# Refining a minibinder against a VWFA domain

The surface this binder covers runs from a loop and a strand across neighbouring helices, mixing exposed backbone, hydrophobic side chains and scattered charges. It belongs to a VWFA domain-containing protein from Candidatus Giovannonibacteria, which the 84-residue minibinder meets with two helices. All structures and binding outcomes here are computed, not measured.

Target sequence: MNRREFVTGGIASAAGLCLLFNRSFSQTVPGIELFLFLDWSDSMYQNFPDGRPNYLIQRNGHLSALGDIEIQKRLIEVRAFVRVVLWAGSTLEIVPIFAGRMGEAADVYRLLKAISKRVPDHSSPTGLTDHLTPLAYAESVPLASRRRIIDISTDQAIENGWITNLCRGQRDKLNSKMATEINVLAVGVNERGIENLSKNLLTPKGFIMKINGWEEYIPAIKRKLEKELGVV

Starting binder: VRKRPKSTPEEIAQRERDIADIQAHILVLERLLREAQAAYEEKVANADPVSQSDIDKIQMLENGIRNNQTTIGDLERFQAEQRA

This is the structural model for those sequences.
């Protein structure tokens, strides 16, 4: 076994490394790619439902949920690849603020640090929201895992008919060709708006949660992430 | 006290990844724009009614591409300053 030919010039080393590398990646716990979209529109900076602007409630809800020990353990267990992106719809703009695999606790710390430090104190220049932007972004990035989850929180239905058609097309492409599920937390959206989001944004196995306003957001986004990650 | 501290190598690398992500996002928007334009041209060719929403879709996609290109330009300019 330790003949010259078998040990010669990294052949044994390279072959051994390749086998170990392939076994580690192909037989580990299946990964989840998780998209966290943070609304960067004007309304998130101008509304103060409980003395705090909505963007801080959104940021702090994510920090609180991702700071939960059971959620952190689950992220590491499934080796989640987490993307955090600011989005503002009518400009179709994105600002990436984090992308990384959750392999250990230090990775989760870097995720929390990014959300804590890189969410701006000012809105997007145009300040509007539409639902196409997250879906176009999710198509644009390489697949990091065999299962992808788009986590969207929104206080608006898709009100524009032509945006609705584009969103439906992107949702269907993401679901059928890119292993993507879309789940929605609807904030202060009436029943007609819930139907609109369910029909045009939600994937067939996706779920929608409803809350009355941003003041209820922090525990709700935690429950949503627990359901998405399979935390009991 | 410096007015504008130099970025770390990690911050520079992250900004390059951010630029690449926005570039990839633009490619998807450009495809959607081409599809919207093709649909518009088909309506004209068939003498079908063209609505304001057909025009607004194209305009929104054009504006979105331009806005993301501006963001890339700003980031690239900042990166050039960090590498000088």
């Amino acid at each position: 076994m330790n003949r010259r030919e078998f040990v010669t010039g990294g052949i044994a080393s390279a072959a051994g490394l390749c086998l170990l590398f392939n076994r580690s990646f192909s037989q580990t716990v299946p990964g989840i790619e998780l998209f966290l979209f943070l609304d960067w529109s004007d309304s998130m900076y101008q509304n103060f439902p409980d003395g705090r602007p909505n963007y801080l409630i959104q940021r702090n809800g994510h920090l609180s949920a991702l700071g939960d020990i059971e959620i952190q353990k689950r992220l590491i267990e499934v080796r989640a690849f987490v993307r955090v992106v600011l989005w503002a719809g009518s400009t179709l703009e994105i600002v990436p603020i984090f992308a990384g695999r959750m392999g250990e606790a230090a990775d989760v710390y870097r995720l929390l640090k990014a959300i804590s430090k890189r969410v701006p104190d000012h809105s997007s220049p145009t300040g509007l929201t539409d639902h196409l932007t997250p879906l176009a972004y999710a198509e644009s990035v390489p697949l990091a895992s065999r299962r992808r989850i788009i986590d969207i929180s929104t206080d608006q239905a898709i009100e524009n008919g032509w945006i609705t058609n584009l969103c439906r097309g992107q949702r269907d492409k993401l679901n059928s060709k890119m292993a993507t599920e879309i789940n929605v937390l609807a904030v202060g959206v009436n029943e007609r708006g819930i139907e609109n989001l369910s029909k045009n944004l939600l994937t067939p196995k996706g779920f929608i949660m409803k809350i009355n306003g941003w003041e209820e957001y922090i525990p709700a986004i935690k429950r949503k992430l627990e359901k998405e990650l399979g935390v009991v | 006290v410096r007015k504008r501290p130099k970025s770390t190598p990690e911050e520079i690398a992250q900004r390059e990844r951010d630029i690449a992500d926005i570039q990839a996002h633009i490619l998807v928007l450009e495809r959607l724009l081409r599809e919207a334009q093709a649909a518009y041209e088909e309506k004209v060719a068939n003498a079908d009614p063209v609505s304001q929403s057909d025009i607004d879709k194209i305009q929104m996609l054009e504006n979105g591409i331009r806005n993301n290109q501006t963001t890339i330009g700003d980031l690239e300019r900042f990166q050039a300053e960090q590498r000088a």

Each round mutates the incumbent, the best design so far.

## N68Q

On the binder's second helix, Asn68 hydrogen-bonds to the backbone of target Leu92 and touches Glu93. How does the N68Q variant bind compared with the incumbent?

It is predicted to bind more weakly, so Asn68 stays. Glutamine still touches Glu93 but bonds to the target backbone at Ile94 instead, while binder Ile22 loses contact with Ile94. The extra methylene may fit poorly against this loop.

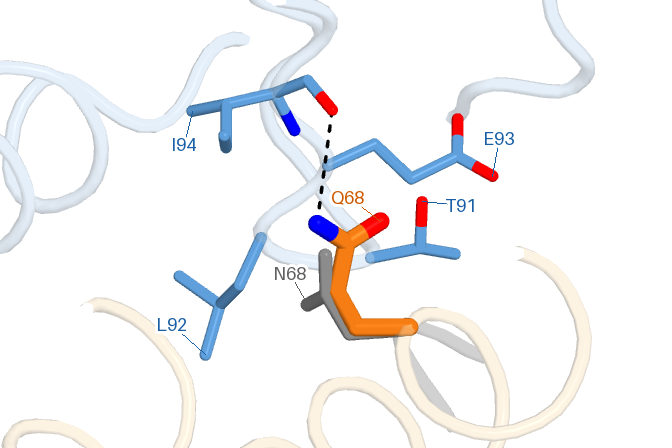
N68Q beside target Leu92, Glu93 and Ile94, with the old side chain gray, the new one orange and target residues blue. Here and below, any dashes link polar atoms that lie close in one sampled model; the text goes by what most predictions agree on, which may be fewer bonds.

## D21E+M60F

Binder Asp21, on the first helix, touches target Pro96 and hydrogen-bonds to Tyr137. Met60, on the second, lies among target Ser90, Leu92, Asp130, Trp162 and Ile163. Is D21E+M60F a weaker or stronger partner?

Stronger, by prediction, and it becomes the incumbent. Glu21 keeps the old contacts and adds a salt bridge to target Arg83, while Phe60 occupies much the same pocket as methionine. Longer reach and aromatic packing could each help, but their contributions cannot be separated.

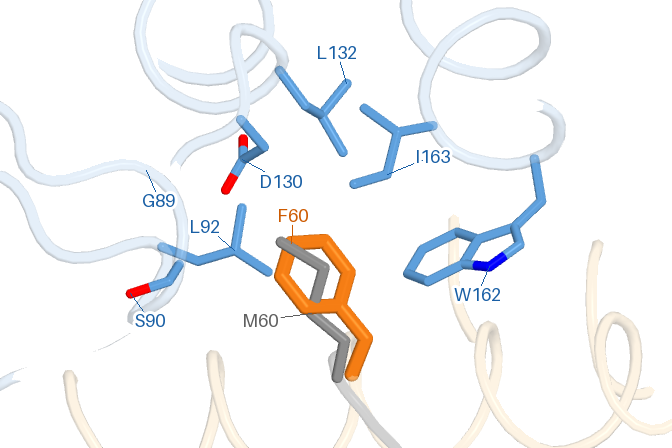
M60F among target Ser90, Leu92, Asp130 and Trp162.

## N68W

N68W puts a bulky ring system where binder Asn68 bonds to the target's Leu92 backbone. How is the thermodynamic favourability of binding affected?

It falls sharply in the model, and the mutation is dropped. No reliable bound arrangement emerges. Together with the glutamine result, this suggests that the loop suits a short polar side chain.

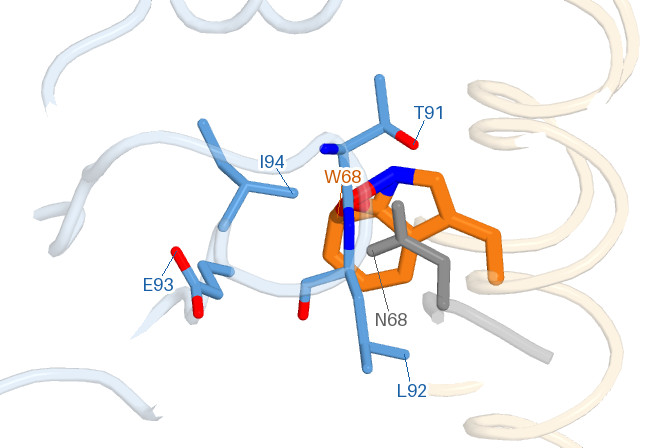
N68W beside target Thr91 through Ile94.

## H25Y

His25, on the binder's first helix, also bonds to the target's Leu92 backbone, and rests against Ile94, Ala136 and Tyr137. Is binding better after H25Y, or not?

Better, the prediction says, and H25Y is carried forward. Tyrosine preserves those contacts and adds packing against Leu92. Its larger ring probably fills the space between loop and helix more fully while still offering a hydrogen bond.

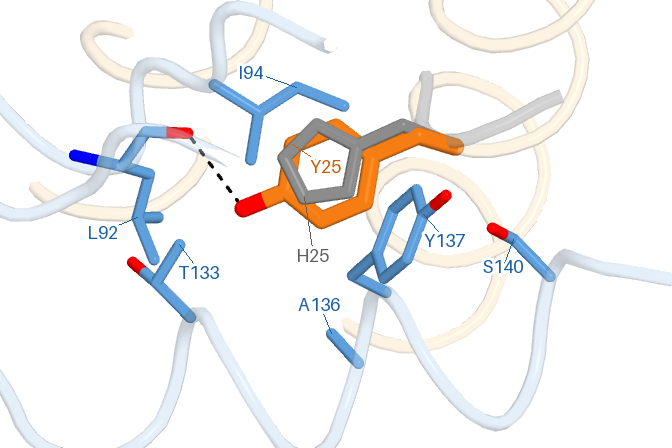
H25Y among target Leu92, Ile94, Ala136 and Tyr137.

## E21I+I22Q

Binder Glu21 pairs with target Arg83 and bonds to Tyr137, while binder Ile22 covers target Ile94 and Pro96. How would binding shift with E21I+I22Q?

It would be expected to weaken, so the incumbent stands. Ile21 only touches Tyr137, and Gln22 only Ile94. Losing the polar links, the cover over Pro96, or both probably accounts for the decline.

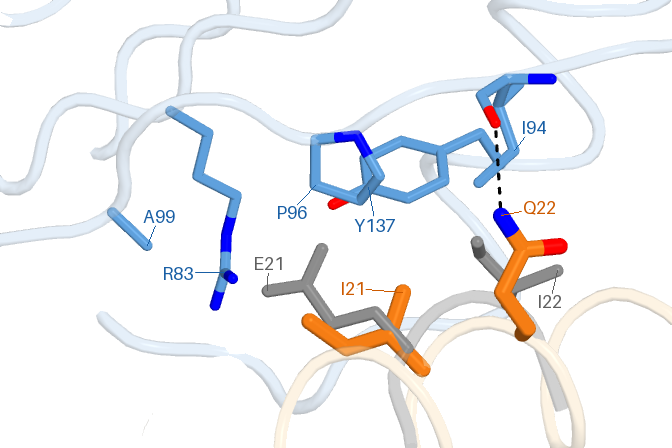
E21I+I22Q near target Arg83, Ile94, Pro96 and Tyr137.

## D18E+Y25K

Binder Asp18 touches target Pro96 and forms a salt bridge with Arg118, and binder Tyr25 sits between the target's loop and helix. How does D18E+Y25K bind relative to the incumbent?

Its modelled binding is far weaker, and neither mutation is kept. Glu18 finds no lasting partner. Lys25 retains the backbone hydrogen bond but packs only against Ile94, and binder Ile22 loses its contacts. That bond alone seems insufficient, though either mutation could be responsible.

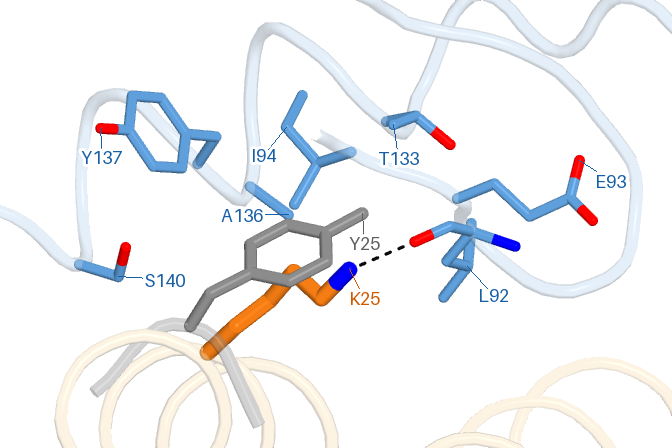
Y25K among target Leu92, Ile94, Ala136 and Tyr137.

## Y25M+F60L

Binder Tyr25 and Phe60 both touch target Leu92, with Phe60 also reaching Thr91, Asp130, Trp162 and Ile163. Does Y25M+F60L make a weaker or stronger partner?

Much weaker, it appears from the prediction, so both rings stay. Met25 touches Ile94 and Tyr137 without the backbone bond, and Leu60 reaches only Trp162. Neither now contacts Leu92, a plausible reason for the drop.

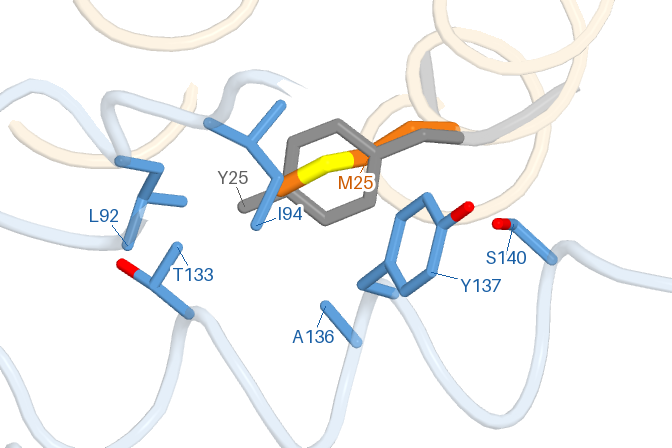
Y25M among target Leu92, Ile94, Ala136 and Tyr137.

## S53E+T71H

Far apart on the binder's second helix, Ser53 grazes target Trp162 and Thr71 hydrogen-bonds to target Glu93. What does S53E+T71H do to the favourability of binding?

As computed, it is essentially unaffected, and the incumbent remains. Glu53 leans on Trp162, while His71 trades the hydrogen bond for contact with target Val95. These peripheral changes may be minor, or may cancel.

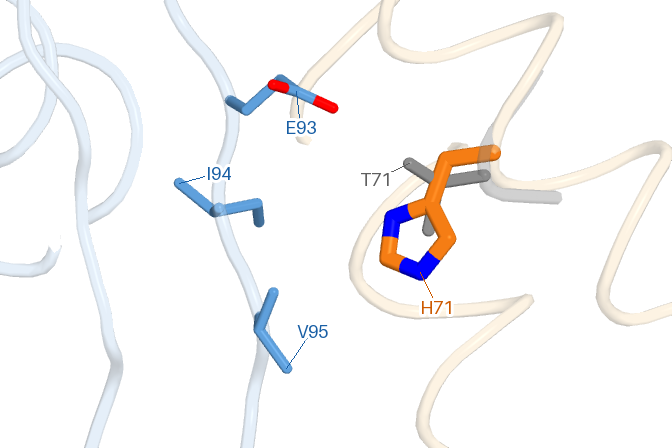
T71H beside target Glu93, Ile94 and Val95.

## L32T

Leu32, on the binder's first helix, rests against target Leu132. How would binding shift if the binder took on L32T?

It is predicted to weaken greatly, so Leu32 stays. The variant cannot be placed on the target with confidence. Threonine is probably too short and polar to maintain this hydrophobic contact, and it also favours helices less than leucine does.

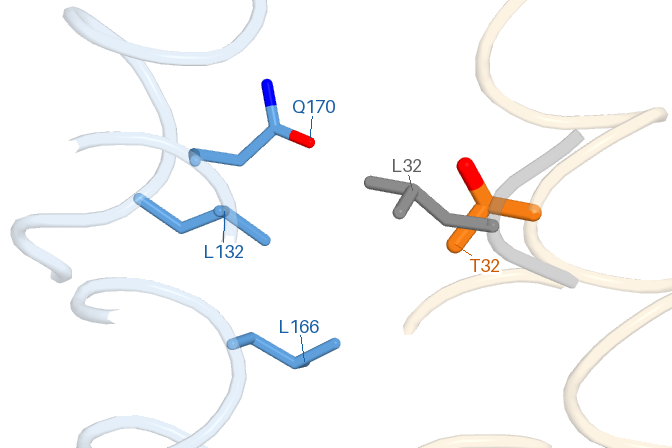
L32T laid onto the earlier design's pose, near target Leu132, Leu166 and Gln170.

## I22V+F60L

Binder Ile22 covers target Ile94 and Pro96, and binder Phe60 fills the pocket between target Leu92 and Trp162. Is binding better after I22V+F60L trims both?

No, it is modelled as worse, and the pair is discarded. Val22 keeps both partners, while Leu60 retains Leu92, Trp162 and Ile163 but loses Thr91 and Asp130. Less complete filling at either site is a likely cause.

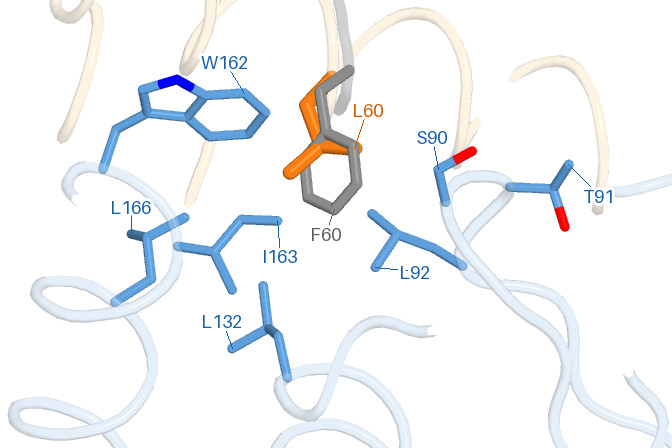
F60L among target Thr91, Leu92, Trp162 and Ile163.

## T71A

T71A removes the hydroxyl from binder Thr71, which hydrogen-bonds to target Glu93. How does this variant compare with the incumbent?

It is predicted to bind about equally well and is not adopted. Ala71 makes no persistent contact, so the bond seems dispensable, perhaps because water can satisfy Glu93 instead.

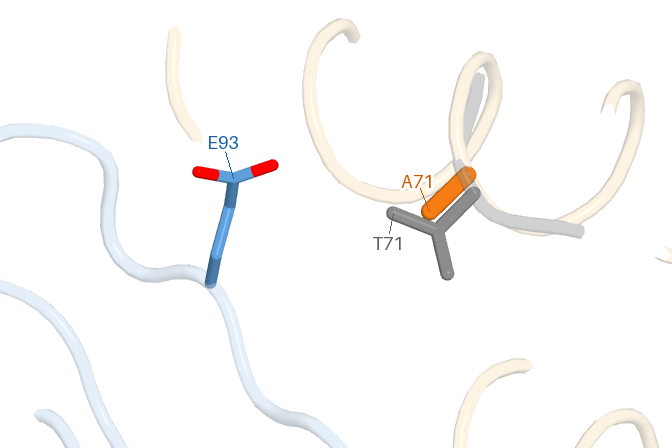
T71A beside target Glu93.

## L32F

L32F places an aromatic ring where binder Leu32 meets target Leu132. Is the result a weaker or stronger partner?

Apparently neither, in the model, and leucine is retained. Phe32 keeps Leu132 and also reaches target Leu166 and Gln170. Given the threonine result, this position seems to need a sizeable hydrophobic group, with little to gain beyond leucine.

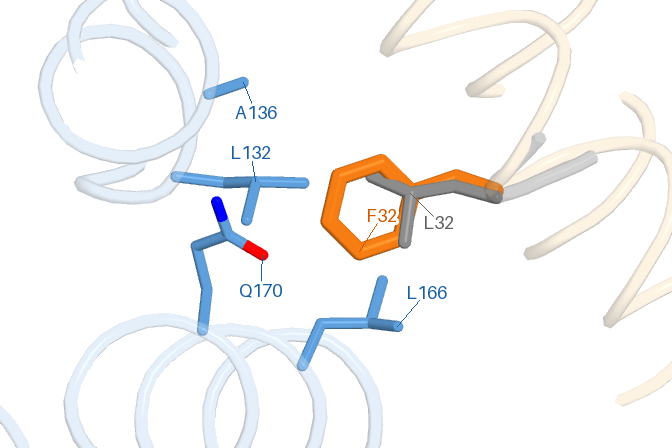
L32F near target Leu132, Leu166 and Gln170.

## A24V+N67F

Binder Ala24 just brushes target Ser140. Binder Asn67 touches target Ser90 and bonds to the Thr91 backbone. How does A24V+N67F affect the favourability of binding?

Predicted favourability goes down, so the incumbent holds. Val24 presses against Ser140, and Phe67 touches target Thr91, Glu93 and Pro125 without the hydrogen bond. The new packing may not repay that loss, although valine could also strain the helix.

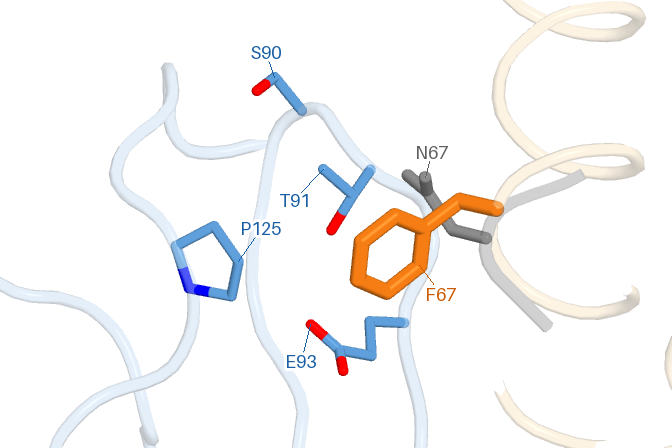
N67F near target Ser90, Thr91, Glu93 and Pro125.

## A20R+F60Y

Binder Ala20 has no regular partner on the target, whereas Phe60 occupies the pocket beside target Asp130 and Trp162. Is binding better after A20R+F60Y, or not?

Not better: computed binding is about unchanged, and neither mutation is kept. Arg20 likewise finds no partner. Tyr60 hydrogen-bonds to Asp130 and extends to target Leu132 and Leu166. The cost of taking its hydroxyl out of water may offset these gains.

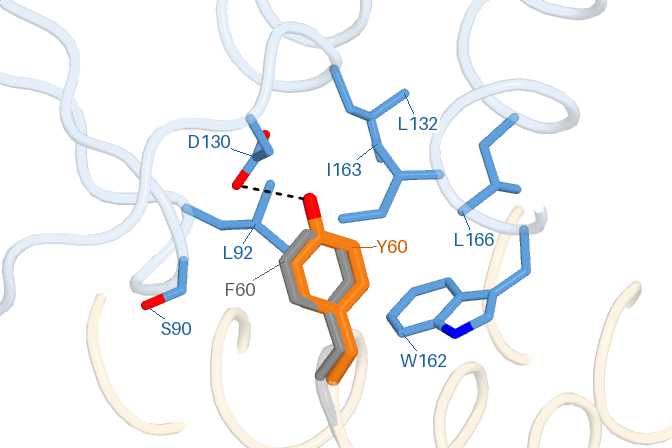
F60Y among target Leu92, Asp130, Leu132, Trp162 and Leu166.

## V28I

Val28, on the binder's first helix, lies against target Ala136, Glu139 and Ser140. How would binding shift with V28I?

It would not be expected to shift, and valine stays. Isoleucine touches the same residues, suggesting that its extra carbon finds little more to bury.

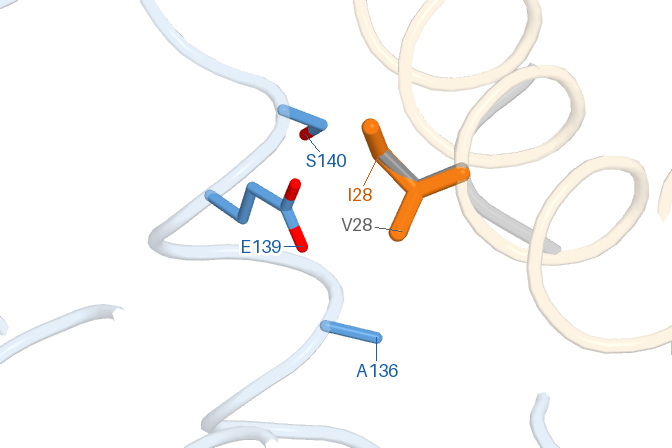
V28I against target Ala136, Glu139 and Ser140.

## What this target wants

The best design carries D21E+H25Y+M60F and is predicted to bind far better than the starting one.

Final binder: VRKRPKSTPEEIAQRERDIAEIQAYILVLERLLREAQAAYEEKVANADPVSQSDIDKIQFLENGIRNNQTTIGDLERFQAEQRA

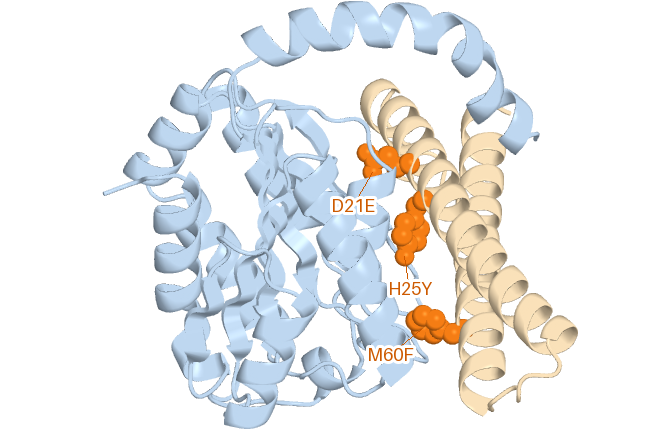
The final complex, with the target pale blue, the binder pale orange and the side chains changed by D21E+H25Y+M60F as orange spheres.

The predictions favour aromatic side chains around target Leu92: tyrosine at binder position 25, and phenylalanine or probably tyrosine at 60. They also favour asparagines at 67 and 68, which bond to the target loop's backbone, and leucine or phenylalanine at 32 against target Leu132. Binder Asp18 and Glu21 pair with target Arg118 and Arg83, and Ile22 covers Ile94 and Pro96. The evidence for positions 18, 21, 22, 60 and 67 comes only from paired mutations.

Binder position 71 appears tolerant, and 28 accepts valine or isoleucine. The predictions argue against enlarging Asn68, putting a small polar residue at 32, or giving up the rings at 25 and 60.